Scientist: The target is the DUF2470 domain-containing protein from Longimonas halophila: MHLRTTPAAPICFMHLRGLAISHRARSPYACRYMSFSTAAPRIINHMNEDHADALRLYVRAFSDAVPNGPVRMTGIDADTMTLHLASSDTTVRIPFDPPLESADDAHTRLVQMVQEARATLDDHDASAS

The starting design is a 63-residue minibinder: PSPDIRLIIRLKPILRILARMGESPGIRRIRLMIARMIARLIRRAARRKRRRSSSSSSSSAAQ

This is the structural model for those sequences.
Amino acid sequence: MHLRTTPAAPICFMHLRGLAISHRARSPYACRYMSFSTAAPRIINHMNEDHADALRLYVRAFSDAVPNGPVRMTGIDADTMTLHLASSDTTVRIPFDPPLESADDAHTRLVQMVQEARATLDDHDASAS
Amino acid sequence: PSPDIRLIIRLKPILRILARMGESPGIRRIRLMIARMIARLIRRAARRKRRRSSSSSSSSAAQ
Repeated sequence: MHLRTTPAAPICFMHLRGLAISHRARSPYACRYMSFSTAAPRIINHMNEDHADALRLYVRAFSDAVPNGPVRMTGIDADTMTLHLASSDTTVRIPFDPPLESADDAHTRLVQMVQEARATLDDHDASAS
Repeated sequence: PSPDIRLIIRLKPILRILARMGESPGIRRIRLMIARMIARLIRRAARRKRRRSSSSSSSSAAQ
């Protein structure tokens, strides 16, 4: 079985790197290049509507802030997600490391990160005293 | 607790200190570096915990 899912699009895009301008010129062939600006509102709304518990876990695990009430995602791009803690009016920025390659990678990474948060928070909470 | 968890606990207060120092480009870069270190340590600690829970047969391969 030949899985030709990965290298075709990046290779074509890399052949144009010498021009340096084509990737900003709205390449019509870059289907994996669904921009974060197009996808971000959908991702943000989904996380806020269906995954509020996950948002609180990201804050507890990946930052030094303590969520006392609702946490909302207010931003997401390839490098970070931005979470707002309504009760304290605090903004937390949590990096993606490595950065996301596309908006399609966001779902998988967010699921991975909440699982990582759950796996480590019990030990963290017990040890933080 | 694992060494990774202990380091996470020590690194997190640094994020708060940096937030009080302002949003200059230098401070922002350092804050991002620390946040990335924390994220890597969490991933590593979670992978170690996952290996322990699933590893009744596979722990010998890690040797």

Where does it sit?

Colleague: Its first helix meets the target around Arg60 to Asp64 and Thr120 to His124. Its second crosses target Pro95, Asp97, Phe62 and Glu116. All structures and outcomes here are computed, not measured.

Scientist: Does R43Y, in the second helix, leave predicted binding unchanged?

Colleague: No, predicted binding falls sharply. Binder Arg43 hydrogen-bonds to the backbone of target Asp97 and rests against Glu116. Tyrosine yields no reliable pose, perhaps because this acidic patch prefers a positive side chain.

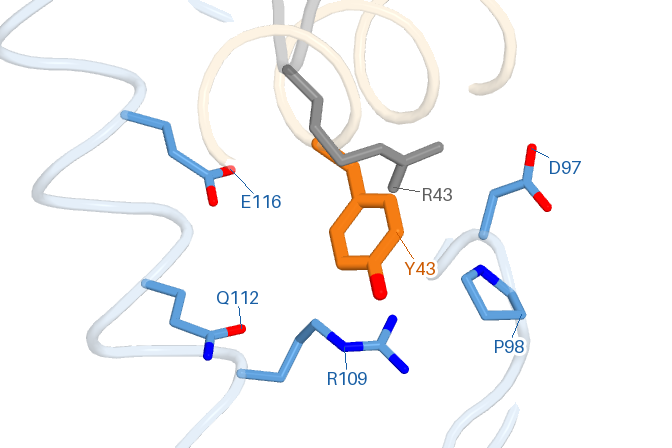
R43Y, with the old side chain gray, the new one orange, and target residues including Asp97 and Glu116 blue. Throughout, dashed lines are the polar contacts of just the one model drawn; the discussion ignores those that don't recur across predictions.

Scientist: Predict the consequence of neighboring I42L for target engagement.

Colleague: Probably much weaker engagement. Binder Ile42 nestles against target Ala61, Phe62, Glu116 and Thr120. Leucine is similarly hydrophobic but leaves the placement uncertain, suggesting that shape matters.

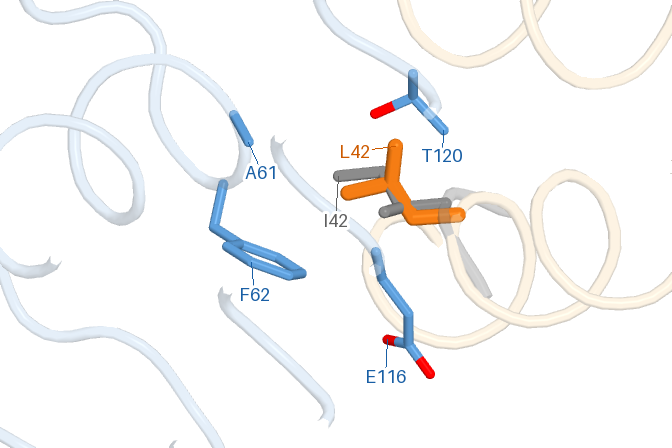
I42L beside target Ala61, Phe62, Glu116 and Thr120.

Scientist: Would one expect I42M to bind less well than the incumbent, still the starting design?

Colleague: Yes, far weaker binding is predicted, with no dependable pose. Flexible, unbranched methionine may be a poor substitute for isoleucine against target Phe62.

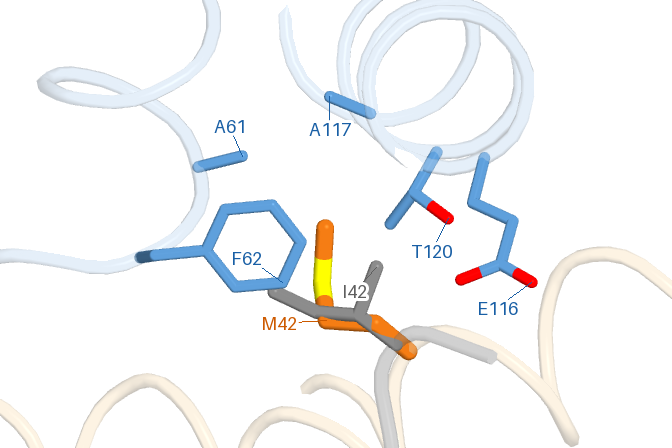
I42M beside target Ala61, Phe62 and Glu116.

Scientist: Does I9R, in the first helix, leave predicted binding unchanged?

Colleague: No, predicted binding goes up, making this the incumbent. Isoleucine lies against target His124, whereas arginine only grazes Asp123 and His124. Binder Arg43 gains a salt bridge to target Glu116, although binder Arg28 and Arg43 also approach like charges, target Arg93 and Arg109 respectively. The bridge, or positive charge near Asp123, may help.

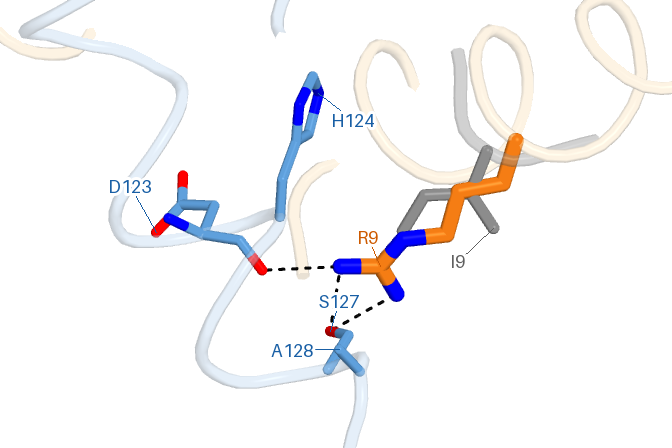
I9R near target Asp123, His124 and Ser127.

Scientist: Predict the consequence of A46R, in the second helix.

Colleague: Probably much weaker engagement. Binder Ala46 sits against target Glu116, and arginine gives no credible pose. Despite the complementary charge, there may be too little room.

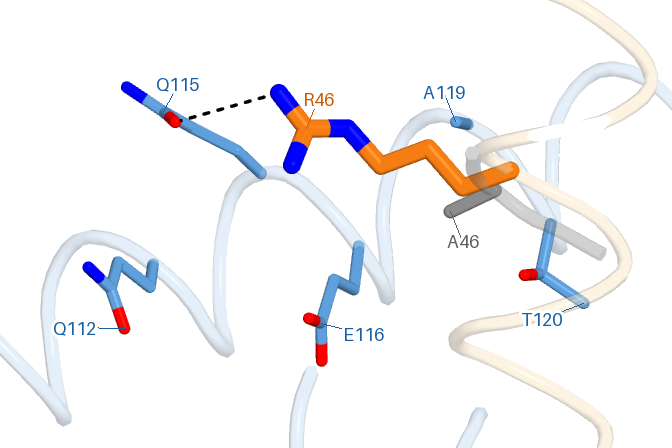
A46R near target Gln115, Glu116 and Ala119.

Scientist: Is L32S+R43K, with both changes in that helix, expected to bind less well?

Colleague: Yes, far weaker binding is predicted, and the placement becomes uncertain. In the incumbent, Leu32 brushes target Thr80 and Pro95, while Arg43 links target Asp97 and Glu116. Serine offers less hydrophobic surface and lysine fewer hydrogen-bonding options, so either could be responsible.

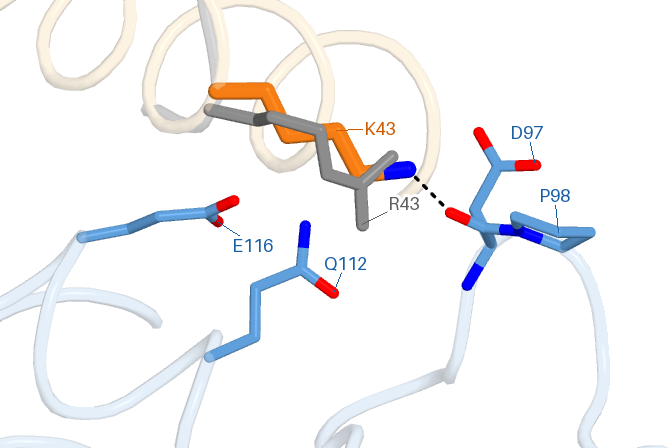
R43K near target Asp97 and Glu116.

Scientist: Does I42V leave modelled binding unchanged?

Colleague: Yes, predicted binding is about the same, so the incumbent stays. Valine loses target Ala61 but keeps Phe62 and Glu116. Like isoleucine, and unlike leucine or methionine, it branches at the beta carbon, which may be what this spot needs.

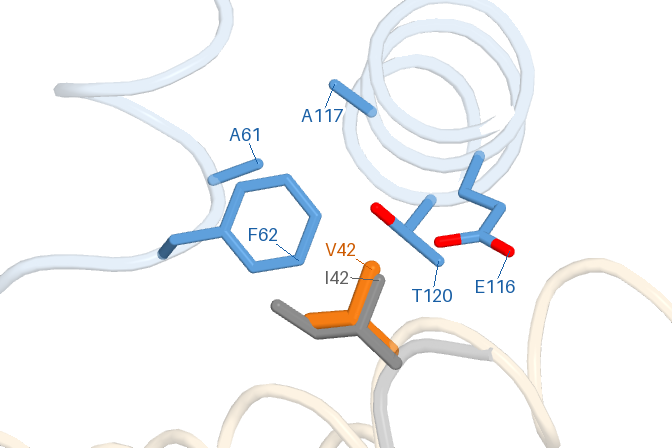
I42V beside target Ala61, Phe62 and Glu116.

Scientist: Predict the effect of K12Q, in the first helix.

Colleague: Probably far weaker engagement. Binder Lys12 hydrogen-bonds to the backbone of target Arg60, Ala61 and Ser63, and touches Asp64. Glutamine gives no trustworthy pose. Carbonyls at a helix end plausibly favor lysine's charge over a neutral amide.

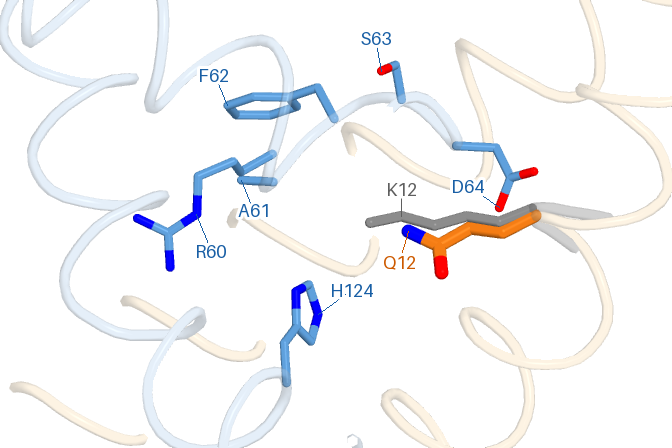
K12Q laid onto the earlier pose, near target Arg60, Ala61, Ser63 and Asp64.

Scientist: Would one expect R9H to bind less well than the incumbent?

Colleague: Yes, much weaker binding is predicted. Histidine settles against target His124, which arginine only skims, and binder Arg43 is no longer close to target Arg109. These contacts don't explain the drop.

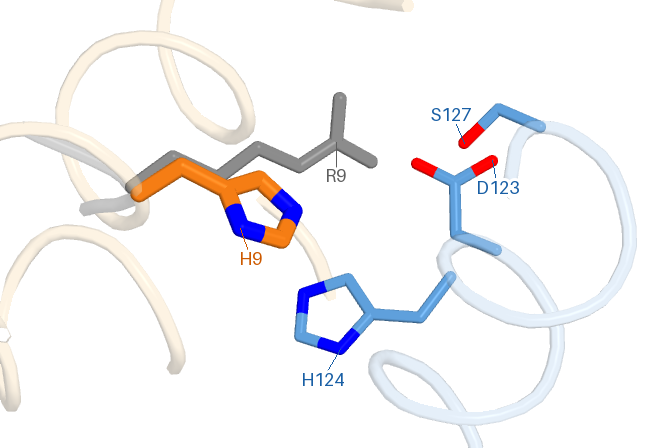
R9H near target Asp123, His124 and Ser127.

Scientist: Does R16Y+R43K, one change in each helix, leave predicted binding unchanged?

Colleague: No, modelled binding drops steeply, with no reliable pose. Binder Arg16 forms a salt bridge with target Asp64 that tyrosine cannot make, and lysine may not span target Asp97 and Glu116 as Arg43 does. Their effects can't be separated.

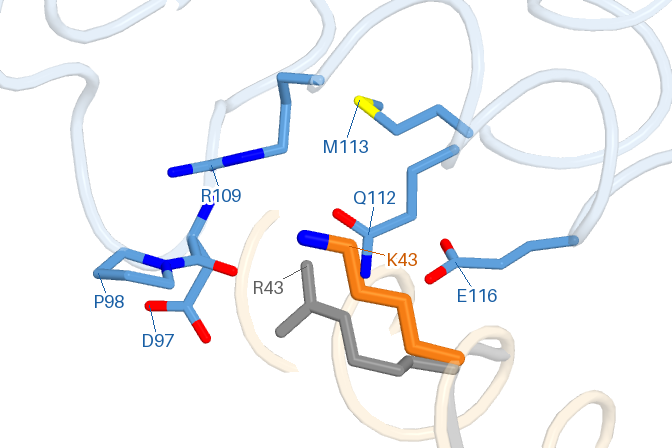
R43K laid onto the earlier pose, near target Asp97, Arg109 and Glu116.

Scientist: Predict the consequence of E23K, in the loop between the helices.

Colleague: Probably much weaker engagement. Binder Glu23 makes only glancing contact with target Arg93, yet lysine leaves the docking uncertain. Turning attraction into repulsion is a plausible cause.

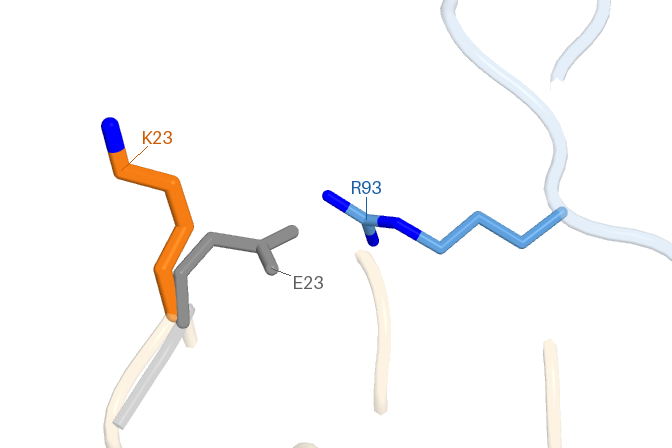
E23K laid onto the earlier pose, near target Arg93.

Scientist: Is L32M+A62L, in the second helix and the tail, expected to bind less well?

Colleague: No, better binding is predicted, and this becomes the incumbent, retaining I9R. Binder Ala62 has no steady contact, but leucine lodges against target Met47, His51, Leu110 and Val111, a largely hydrophobic patch. Binder Met32 meets target Pro95 more fully than leucine does, and binder Leu15 picks up target Asp64. The tail may supply an extra anchor, though neither change is tested alone.

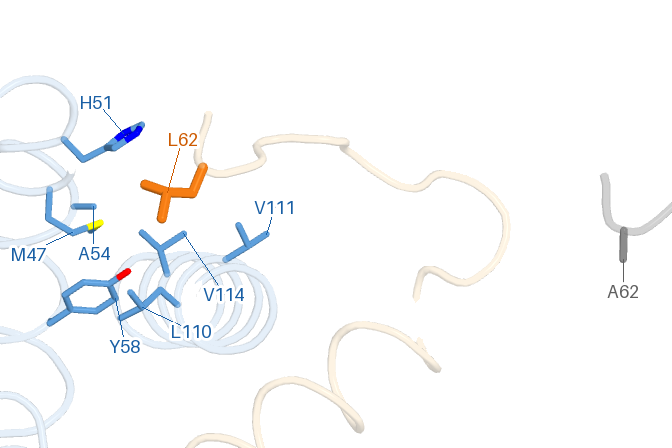
A62L, with the old binder laid onto the new pose, near target Met47, His51, Leu110 and Val111.

Scientist: Does I42V leave computed binding unchanged on this incumbent?

Colleague: Yes, essentially unchanged in the prediction, and it isn't adopted. Valine again keeps target Phe62 and Glu116 without Ala61. Binder Lys49 gains a salt bridge to target Asp122, while binder Leu15 loses target Asp64.

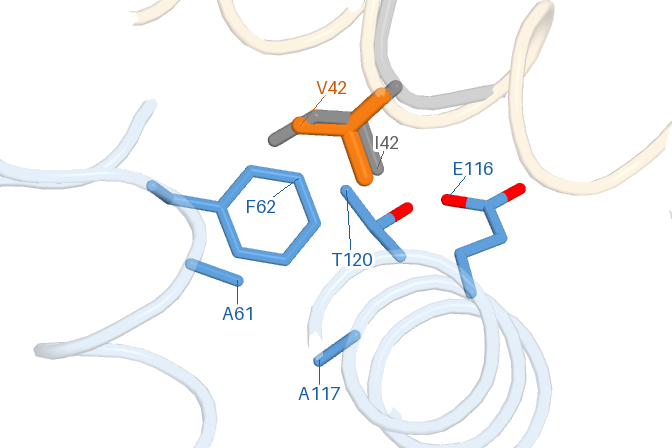
I42V near target Phe62, Glu116 and Ala117.

Scientist: Predict the effect of I42V+S58G, which adds a tail change.

Colleague: Probably no real change in engagement, so the incumbent stays. Valine retains target Phe62 and Glu116, and binder Met32 adds target Thr80. Neither serine nor glycine at binder position 58 makes a lasting contact.

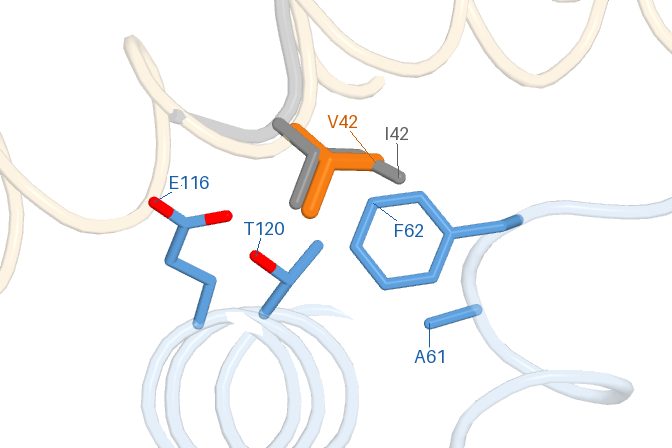
I42V near target Ala61, Phe62, Glu116 and Thr120.

Scientist: Would one expect R9W+Q63E to bind less well?

Colleague: Yes, far weaker binding is predicted, without a dependable pose. In this incumbent, Arg9 hydrogen-bonds to target His124, and the backbone of the binder's terminal Gln63 bonds to target His46 and His51. Tryptophan's bulk or glutamate's charge could upset those contacts.

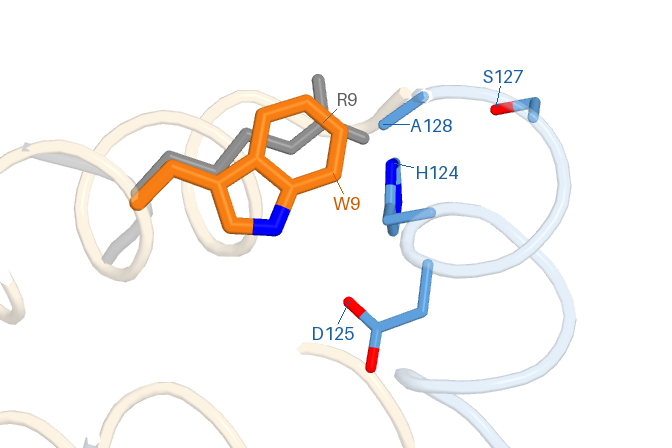
R9W laid onto the earlier pose, near target His124, Asp125 and Ser127.

Scientist: Does I42V+R48E, in the second helix, leave predicted binding unchanged?

Colleague: Yes, computed binding is comparable, and neither change is kept. Valine touches target Phe62, Glu116 and now Thr120 instead of Ala61. Binder position 48 has no persistent partner with either residue, which may be why it tolerates charge reversal.

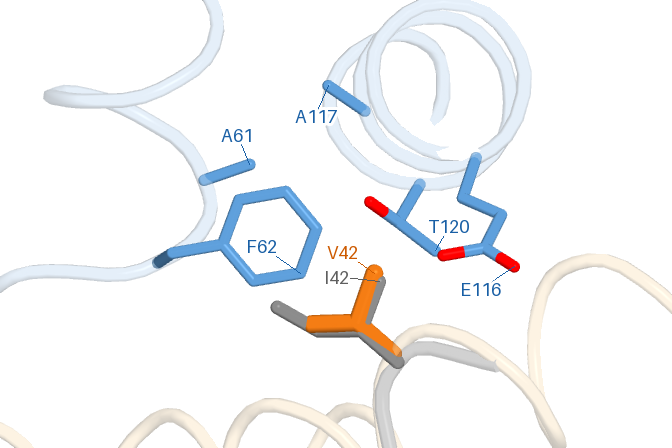
I42V beside target Phe62, Glu116 and Thr120.

Scientist: Predict the consequence of I5S+K49Y, one in each helix.

Colleague: Probably much weaker engagement, with uncertain placement. Binder Ile5 leans on target Thr120 and His124, while binder Lys49 hydrogen-bonds to the backbone of target Ala119 and touches Asp123. Losing hydrophobic bulk, positive charge or both could account for it.

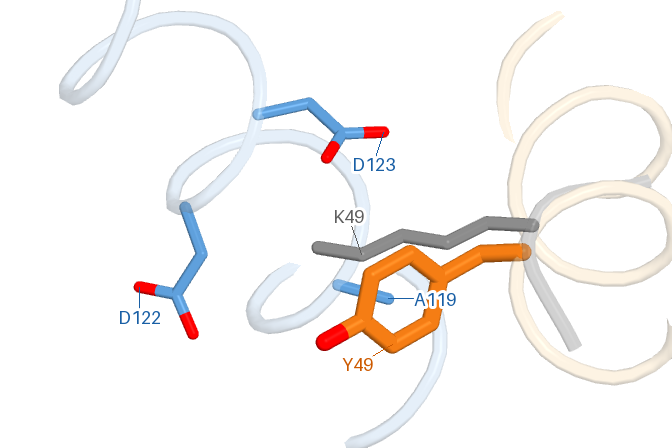
K49Y near target Ala119, Asp122 and Asp123.

Scientist: Is S53R, in the tail, expected to bind less well?

Colleague: No, comparable binding is expected, and the incumbent stays. Neither side chain holds a steady contact, so the added charge apparently finds no partner.

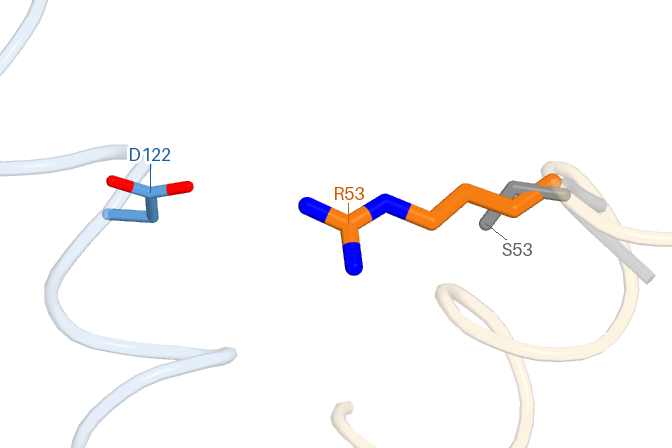
S53R with target Asp122.

Scientist: Which design comes out best?

Colleague: The one carrying I9R+L32M+A62L, predicted to bind far better than the start, with a confidently modelled interface: PSPDIRLIRRLKPILRILARMGESPGIRRIRMMIARMIARLIRRAARRKRRRSSSSSSSSALQ

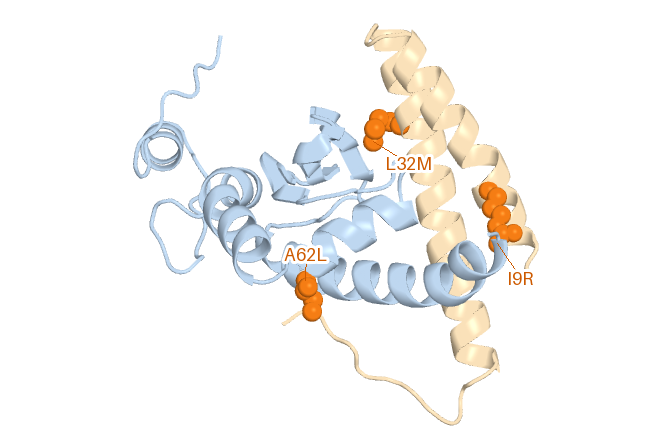
The final complex, with the target pale blue, the binder pale orange, and the I9R, L32M and A62L side chains as orange spheres.

Scientist: What does this target want from a binder?

Colleague: The predictions favor positive side chains facing its backbone carbonyls and acidic residues: binder Lys12 at target Arg60 to Ser63, and binder Arg43 between target Asp97 and Glu116. They also favor binder Arg9 by target His124, and acidic binder Glu23 opposite target Arg93.

For packing, they favor beta-branched isoleucine or valine at binder position 42, against target Phe62, and a small residue at binder position 46. Paired changes give less direct support to binder Ile5, Arg16 and Lys49, and to binder Met32 on target Pro95 together with binder Leu62 in the patch around target Met47 and Leu110.

They disfavor leucine or methionine at binder position 42, tyrosine at 43, arginine at 46, histidine at 9, glutamine at 12 and lysine at 23. Binder positions 48, 53 and 58 accept the changes tried, with no predicted gain.